# Reading a Nanobody Interface on a DUF2187 Family Protein

The surface we looked at is a face of strands edged by loops, mostly greasy, with threonines scattered across it and a few acidic side chains. It belongs to a DUF2187 family protein from Lactobacillales, and the sequence used may be only one domain of it. The binder was a nanobody of 120 residues, which met this face with its three variable loops, CDR1, CDR2 and CDR3. Both chains were numbered sequentially from their first residue, so the nanobody numbers do not follow an antibody scheme.

Target sequence: MKIEFITQTPFGTIISLDDFAPDSKVIGAYITVDGKTLHQIKGIAVELRTEILVNKTDKLIEGQEVKFLQVA

Starting nanobody: QVQLQESGGGLVQPGGSLRLSCTASESISSFLIMGWYRQISGKERELVARIFIGFDMLDYSDSVKGRFTITRDNTKNTVYLQMNSLKRGDTAVYYCNALYRRGHKEYDIWGQGTQVTVSS

Modelled complex:
Amino acid sequence: MKIEFITQTPFGTIISLDDFAPDSKVIGAYITVDGKTLHQIKGIAVELRTEILVNKTDKLIEGQEVKFLQVA
Amino acid sequence: QVQLQESGGGLVQPGGSLRLSCTASESISSFLIMGWYRQISGKERELVARIFIGFDMLDYSDSVKGRFTITRDNTKNTVYLQMNSLKRGDTAVYYCNALYRRGHKEYDIWGQGTQVTVSS
């Protein structure tokens, strides 16, 4: 799935996805676009599971393919 | 598309209070952001307060912290701005703003504005 929009906030970076995030426990998990930098998931919007809050970053841009990673 | 209707502006003395209301023409429960900006005469529009709806996060400008409170009522599709301890520097046109997504597009919409004048 890909990032459609990015919204910067004082609380972190919101990414808007082109599809629903996984239904499983993703808060406290990570996303990555390059397999190297991990972005911790801090929240998912209540009504639409396409909006994810991660720790503030300028390293994510629209059109990037994201992968969801669980912490072992 | 979604329409925003503001109300509650007016003339008030310094130290007074006003409550602004902004009602959307449809449900706000899935909006990304809803809030208030203001334009002081001769200046650019600036953030006052906003709610990141799906995350229930509140963001206030430093100039209004402790004096203004933003709240919402999803059953009425409305956000409110309670403005207390008003100062002459709060005189501005206050605009409701909403950001929502539909059909893979993002819409940034504005109300017509409501005048708040703080004067003795």

Every structure and every effect on binding described here was calculated; none was measured at the bench.

In the starting model, the binder's Phe55, in CDR2, sat among the target's Ile14, Ile44, Ala45, Glu51, Ile52 and Leu53. The binder's Arg101, in CDR3, lay against target Phe5 and Ser16 and formed a salt bridge with target Glu51. Around these, smaller contacts filled in the edges. Each mutant below was built on the running best and compared with it.

1. The first mutant was D59W/R101F. In CDR2, binder Asp59 had rested against target Pro10; in CDR3, Arg101 had its salt bridge to target Glu51 and its contacts with target Phe5 and Ser16. The pair was predicted to be severely damaging, and the start stayed the running best. Neither new side chain was placed reliably in the model. Phenylalanine cannot replace arginine's charge opposite a glutamate, which may have contributed, but the two mutations could not be separated here.

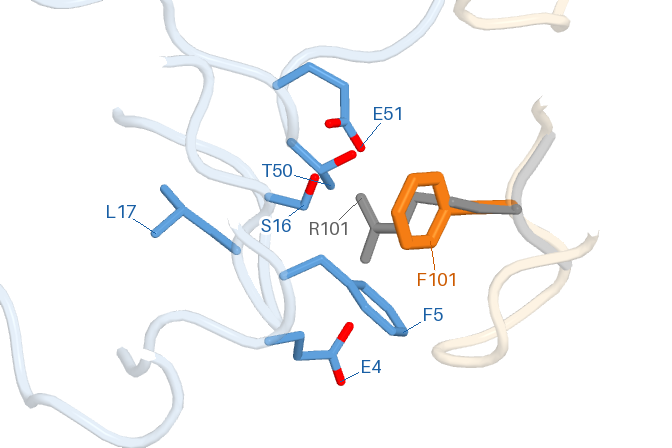
R101F laid onto the earlier design's pose, with the old side chain in gray, the new one in orange and target residues including Phe5, Ser16 and Glu51 in blue. Only one of the repeated predictions is pictured each time, with dashes for its possible hydrogen bonds; the text follows the consensus of the predictions, so the two can differ.

2. Next came I33R, in CDR1. The binder's Ile33 had only brushed target Thr7. This mutation was expected to hurt binding badly, so it was not kept, and the model gave no dependable position for the new arginine. A likely reason is that a long, charged side chain did not suit a spot previously filled by a compact, greasy one.

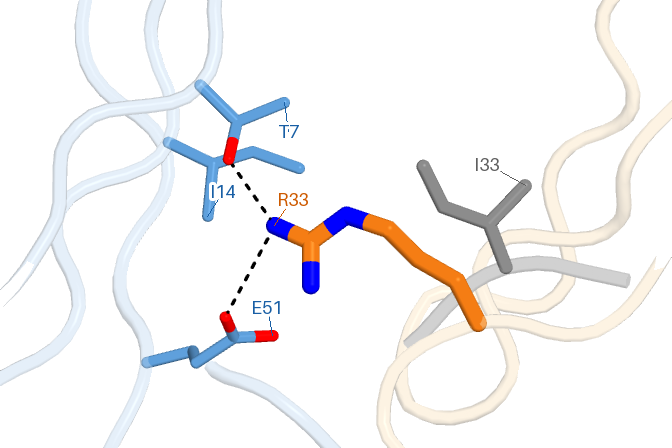
I33R, shown with target residues Thr7, Ile14 and Glu51.

3. The I33V/L58I mutant made two gentle swaps between greasy side chains. Ile33 had that slight touch on target Thr7, and Leu58, in CDR2, had a similarly slight one on target Phe11. Together the mutations were predicted to be tolerated, with binding about level with the running best, which was left unchanged. Val33 made no lasting contact with the target, Ile58 still grazed target Phe11, and the binder's Ser29 lost its contact with target Glu47. The small change in size and the unchanged greasy character probably explain why so little happened.

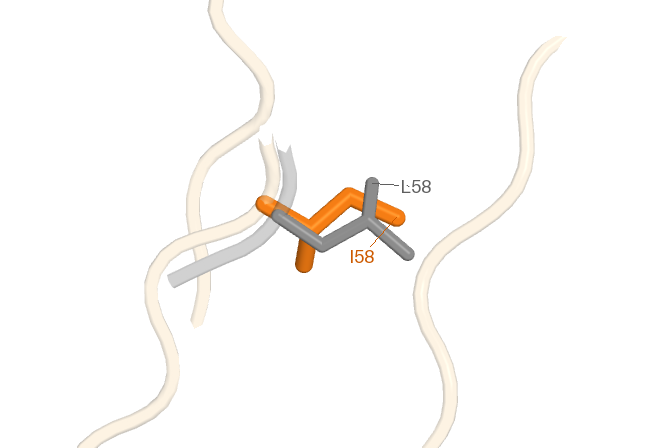
L58I, with no target residue close enough to be drawn.

4. L58I returned in the fourth mutant, this time joined by R101L. Leu58 had its faint contact with target Phe11, while Arg101 had the salt bridge to target Glu51 and the packing on target Phe5 and Ser16. Predicted binding was impaired severely, and the running best stood. The model could not fix either new residue with any certainty. Since L58I had been part of a tolerated pair, suspicion fell on the loss of arginine's charge, though this mutant alone did not prove it.

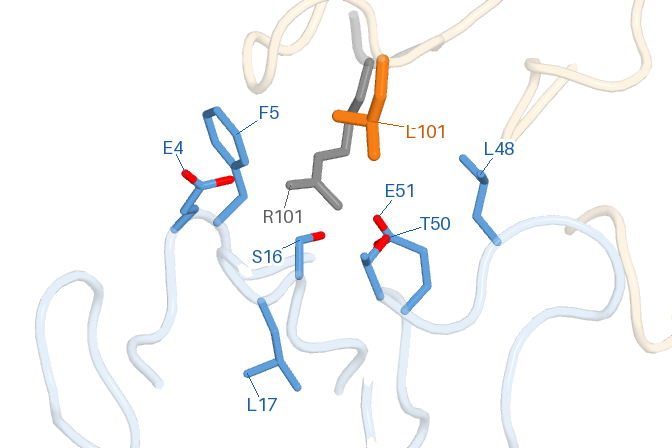
R101L laid onto the earlier design's pose, with target residues including Glu4, Phe5, Ser16 and Glu51.

5. S30M/M57Q changed CDR1 and CDR2 together. Binder Ser30 had packed on target Leu48, and binder Met57 on target Phe11 and Leu53. The prediction was essentially no change, so the mutant was not carried forward. Met30 lightly touched target Glu47 and Leu48. Gln57 kept target Phe11 but gave up target Leu53, and the binder's Ser29 and Leu32 lost their contacts with target Glu47 and Thr7. The contacts alone would have suggested a loss; they do not show what made up for it.

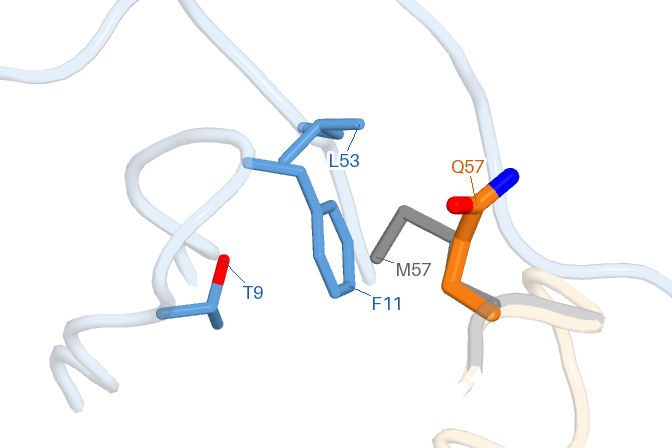
M57Q, shown with target residues Thr9, Phe11 and Leu53.

6. In S29R/F55I, binder Ser29 had packed on target Glu47, and binder Phe55 had filled the broad patch formed by target Ile14, Ile44, Ala45, Glu51, Ile52 and Leu53. This mutant was predicted to weaken binding greatly and was dropped. No trustworthy pose emerged for either residue. Isoleucine is smaller than phenylalanine and has no aromatic ring, so it may have filled the patch poorly, but S29R could have shared the blame.

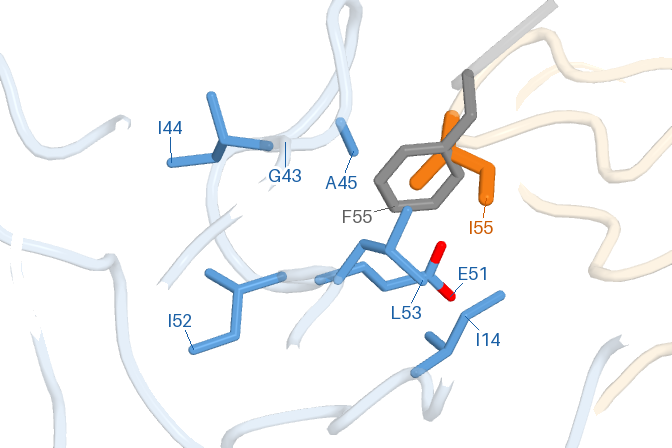
F55I, with target residues including Ile14, Ile44, Ile52 and Leu53.

7. L32N/E106R swapped a greasy CDR1 residue for a polar one and reversed a charge in CDR3. Binder Leu32 had packed on target Thr7, Ile14 and Glu51; binder Glu106 had packed on target Phe5. The pair was predicted to strengthen binding, and it became the running best. Asn32 hydrogen-bonded to target Glu51, while Arg106 stayed against target Phe5 and added a hydrogen bond to target Thr7. Ser29's packing on target Glu47 was lost. The new polar contacts plausibly helped, though the gain belongs to the pair and cannot be divided.

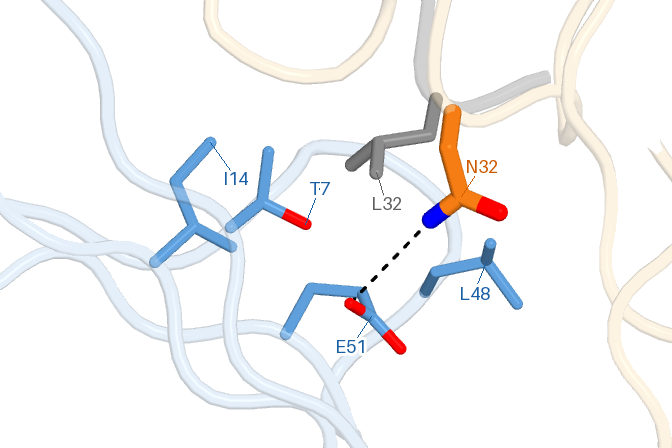
L32N, shown with target residues Thr7, Ile14, Leu48 and Glu51.

8. R101Y tested CDR3 on its own. In the new running best, Arg101 was modelled with salt bridges to target Glu4 and Glu51, packing on target Phe5 and Ser16, and hydrogen bonds to target Thr50 and to the backbone of target Leu17. The tyrosine was expected to hurt, clearly though not drastically, and was set aside. Tyr101 still packed on target Phe5 and Ser16, but the salt bridges and hydrogen bonds were gone, as was Ser29's hydrogen bond to target Glu47. The simplest inference is that an uncharged ring kept the packing but could not answer two acidic residues.

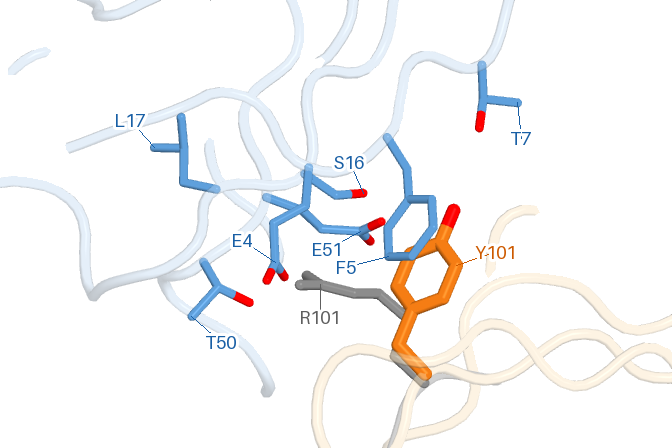
R101Y, with target residues including Glu4, Phe5, Ser16 and Glu51.

9. F55V asked about the large CDR2 patch without a second mutation. Phe55 was in contact with target Ile14, Gly43, Ile44, Ala45, Glu51, Ile52 and Leu53. Predicted binding fell steeply, and the running best was kept. The model lost confidence in where Val55 sat. Valine is greasy but much smaller, so it probably could not cover a patch of this breadth.

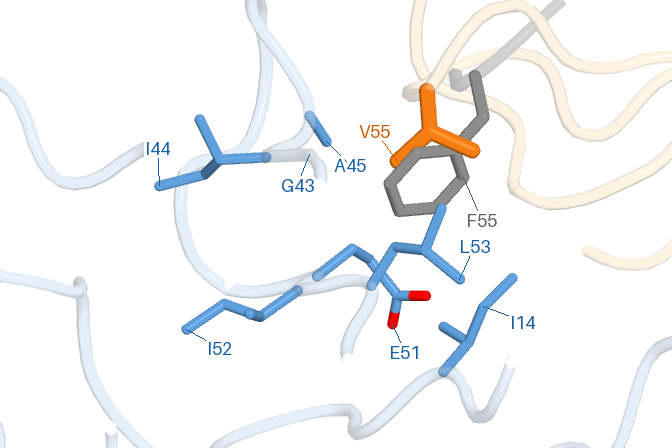
F55V, with target residues including Ile14, Ile44, Ile52 and Leu53.

10. R106P replaced the arginine that packed on target Phe5 and hydrogen-bonded to target Thr7. This was predicted to be highly damaging, and Arg106 remained. Pro106 had no reliable placement. Proline brings neither a charge nor a side chain able to hydrogen-bond, and it also stiffens the backbone; any of these may have mattered.

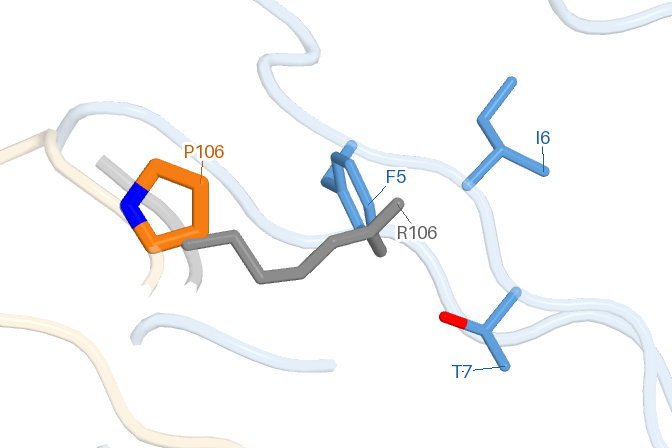
R106P, shown with target residues Phe5, Ile6 and Thr7.

11. D59V/R106Y paired CDR2 with CDR3. Asp59 packed on target Pro10, and Arg106 had its contacts with target Phe5 and Thr7. The mutant was predicted to impair binding heavily and went no further. Neither Val59 nor Tyr106 could be located with assurance. Both mutations removed a charge, which may be relevant, but nothing here tells which one did the harm.

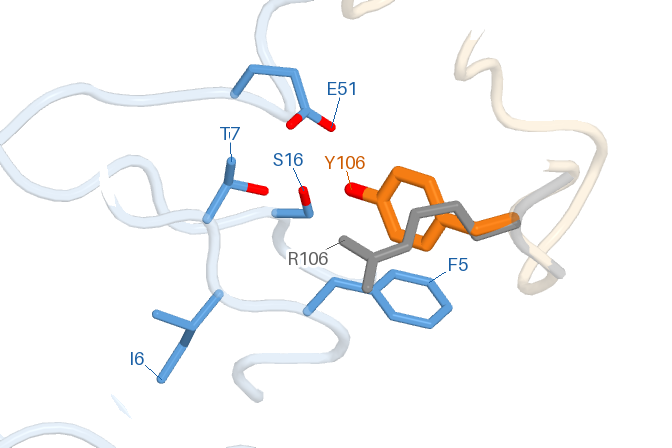
R106Y laid onto the earlier design's pose, with target residues including Phe5 and Thr7.

12. With S30V/F52Q, Ser30 had been packing on target Leu48 and Phe52, in CDR2, on target Thr9 and Ile14. A large loss of binding was predicted, so both original residues stayed. The modelled interface became too uncertain to read contacts for Val30 or Gln52. Trading an aromatic ring for a polar chain beside target Ile14 is a reasonable suspect, though S30V was not tested separately.

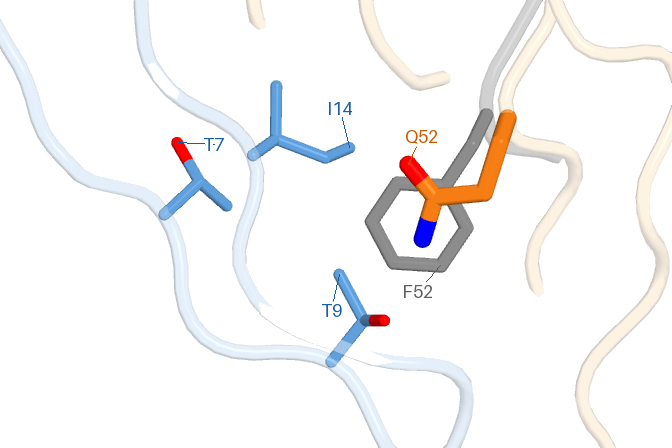
F52Q, shown with target residues Thr7, Thr9 and Ile14.

13. L58V trimmed the CDR2 leucine that barely reached target Phe11. It was predicted to be tolerated, neither helping nor hurting noticeably, and the running best kept its leucine. Val58 made the same faint contact. A position that touched the target so little probably had little to lose from one greasy side chain replacing another.

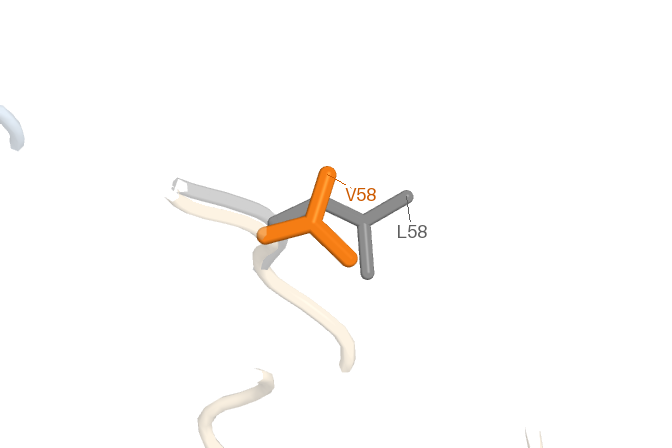
L58V, with no target residue close enough to be drawn.

14. F52Y kept the ring at position 52 and added a hydroxyl. Phe52 had packed on target Thr9 and Ile14. The mutation was predicted to be advantageous, and Tyr52 joined the running best. It packed on the same two target residues, with no new contact to account for the gain. Retaining the aromatic ring fits the preserved packing, but the source of the improvement stayed unexplained.

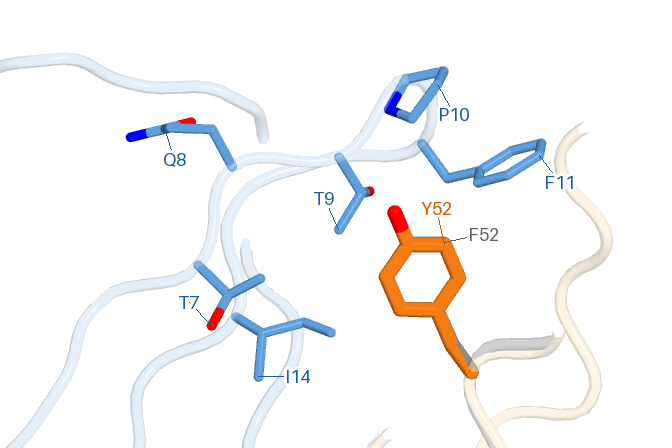
F52Y, with target residues including Thr9, Phe11 and Ile14.

15. R101L put leucine at position 101 without any companion. Arg101 had its salt bridges to target Glu4 and Glu51, packing on target Phe5 and Ser16, and hydrogen bonds to target Thr50 and the backbone of target Leu17. Binding was predicted to weaken drastically, and Arg101 stayed. Leu101 kept only the contact with target Phe5. A greasy side chain cannot pair with acidic ones, which likely accounts for much of the loss.

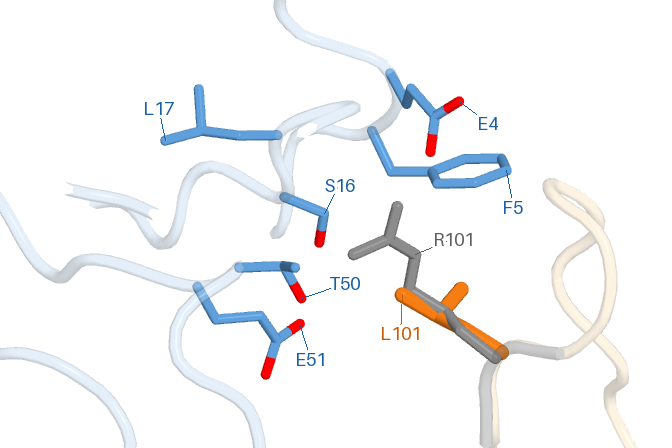
R101L, with target residues including Glu4, Phe5, Ser16 and Glu51.

16. The last mutant was F31L/G54Q. Binder Phe31, in CDR1, had just reached target Leu48, and Gly54, in CDR2, had joined its backbone to that of target Val46 by a hydrogen bond. The pair was predicted to improve binding and was carried forward. Leu31 touched target Leu48 as lightly as before. Gln54 kept the backbone bond, packed on target Ala45 and Leu48, and used its side chain to hydrogen-bond to the backbones of target Glu47 and Leu48; Phe55 also gained target Gly43. The glutamine's added contacts are the likelier source of the gain, but F31L was never isolated.

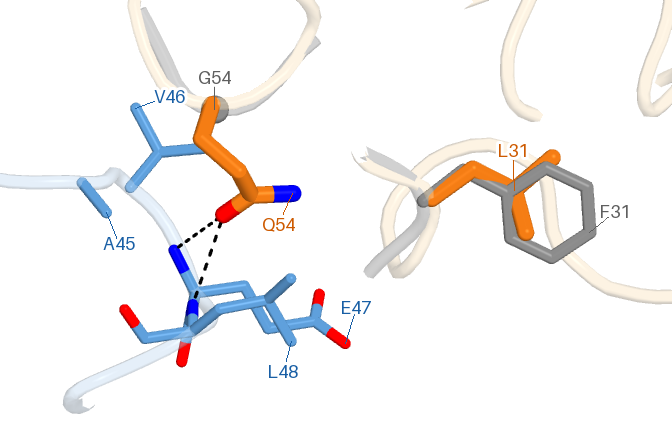
F31L/G54Q, shown with target residues Ala45, Val46, Glu47 and Leu48.

That mutant was the best design overall, predicted to bind far better than the start. It carried L32N, E106R, F52Y, F31L and G54Q.

Final nanobody: QVQLQESGGGLVQPGGSLRLSCTASESISSLNIMGWYRQISGKERELVARIYIQFDMLDYSDSVKGRFTITRDNTKNTVYLQMNSLKRGDTAVYYCNALYRRGHKRYDIWGQGTQVTVSS

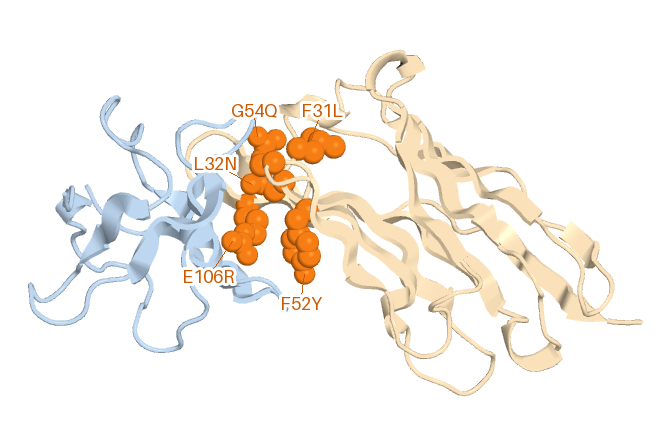
The whole final complex, with the target in pale blue, the binder in pale orange and the side chains that differ from the start as orange spheres.

So what did this target want from a binder? The predictions favored a large aromatic side chain at binder position 55, over the target's greasy patch from Ile14 to Leu53. Valine alone was expected to fail there, and isoleucine failed in company with S29R. At position 101 they favored arginine, facing target Glu4 and Glu51: tyrosine was predicted to be worse, and leucine much worse.

Position 52 suited an aromatic residue, tyrosine ahead of phenylalanine, while glutamine appeared only in a failed pair. At position 106, arginine looked useful beside target Phe5 and Thr7, and proline was best avoided; tyrosine remained doubtful because it was tried only with D59V. Asn32 and Gln54 offered polar contacts to target Glu51 and to the target's backbone near Leu48, but each arrived with a partner, so their separate worth is unsettled.

At the margins, position 58 accepted similar greasy residues, and position 33 seemed to as well, but not arginine. Asp59 was replaced only in failing pairs, which makes keeping it the cautious choice rather than a proven need. Overall, the predictions favored broad aromatic cover over the greasy center, positive charge opposite the acidic residues, and polar side chains where they could reach a hydrogen-bonding partner.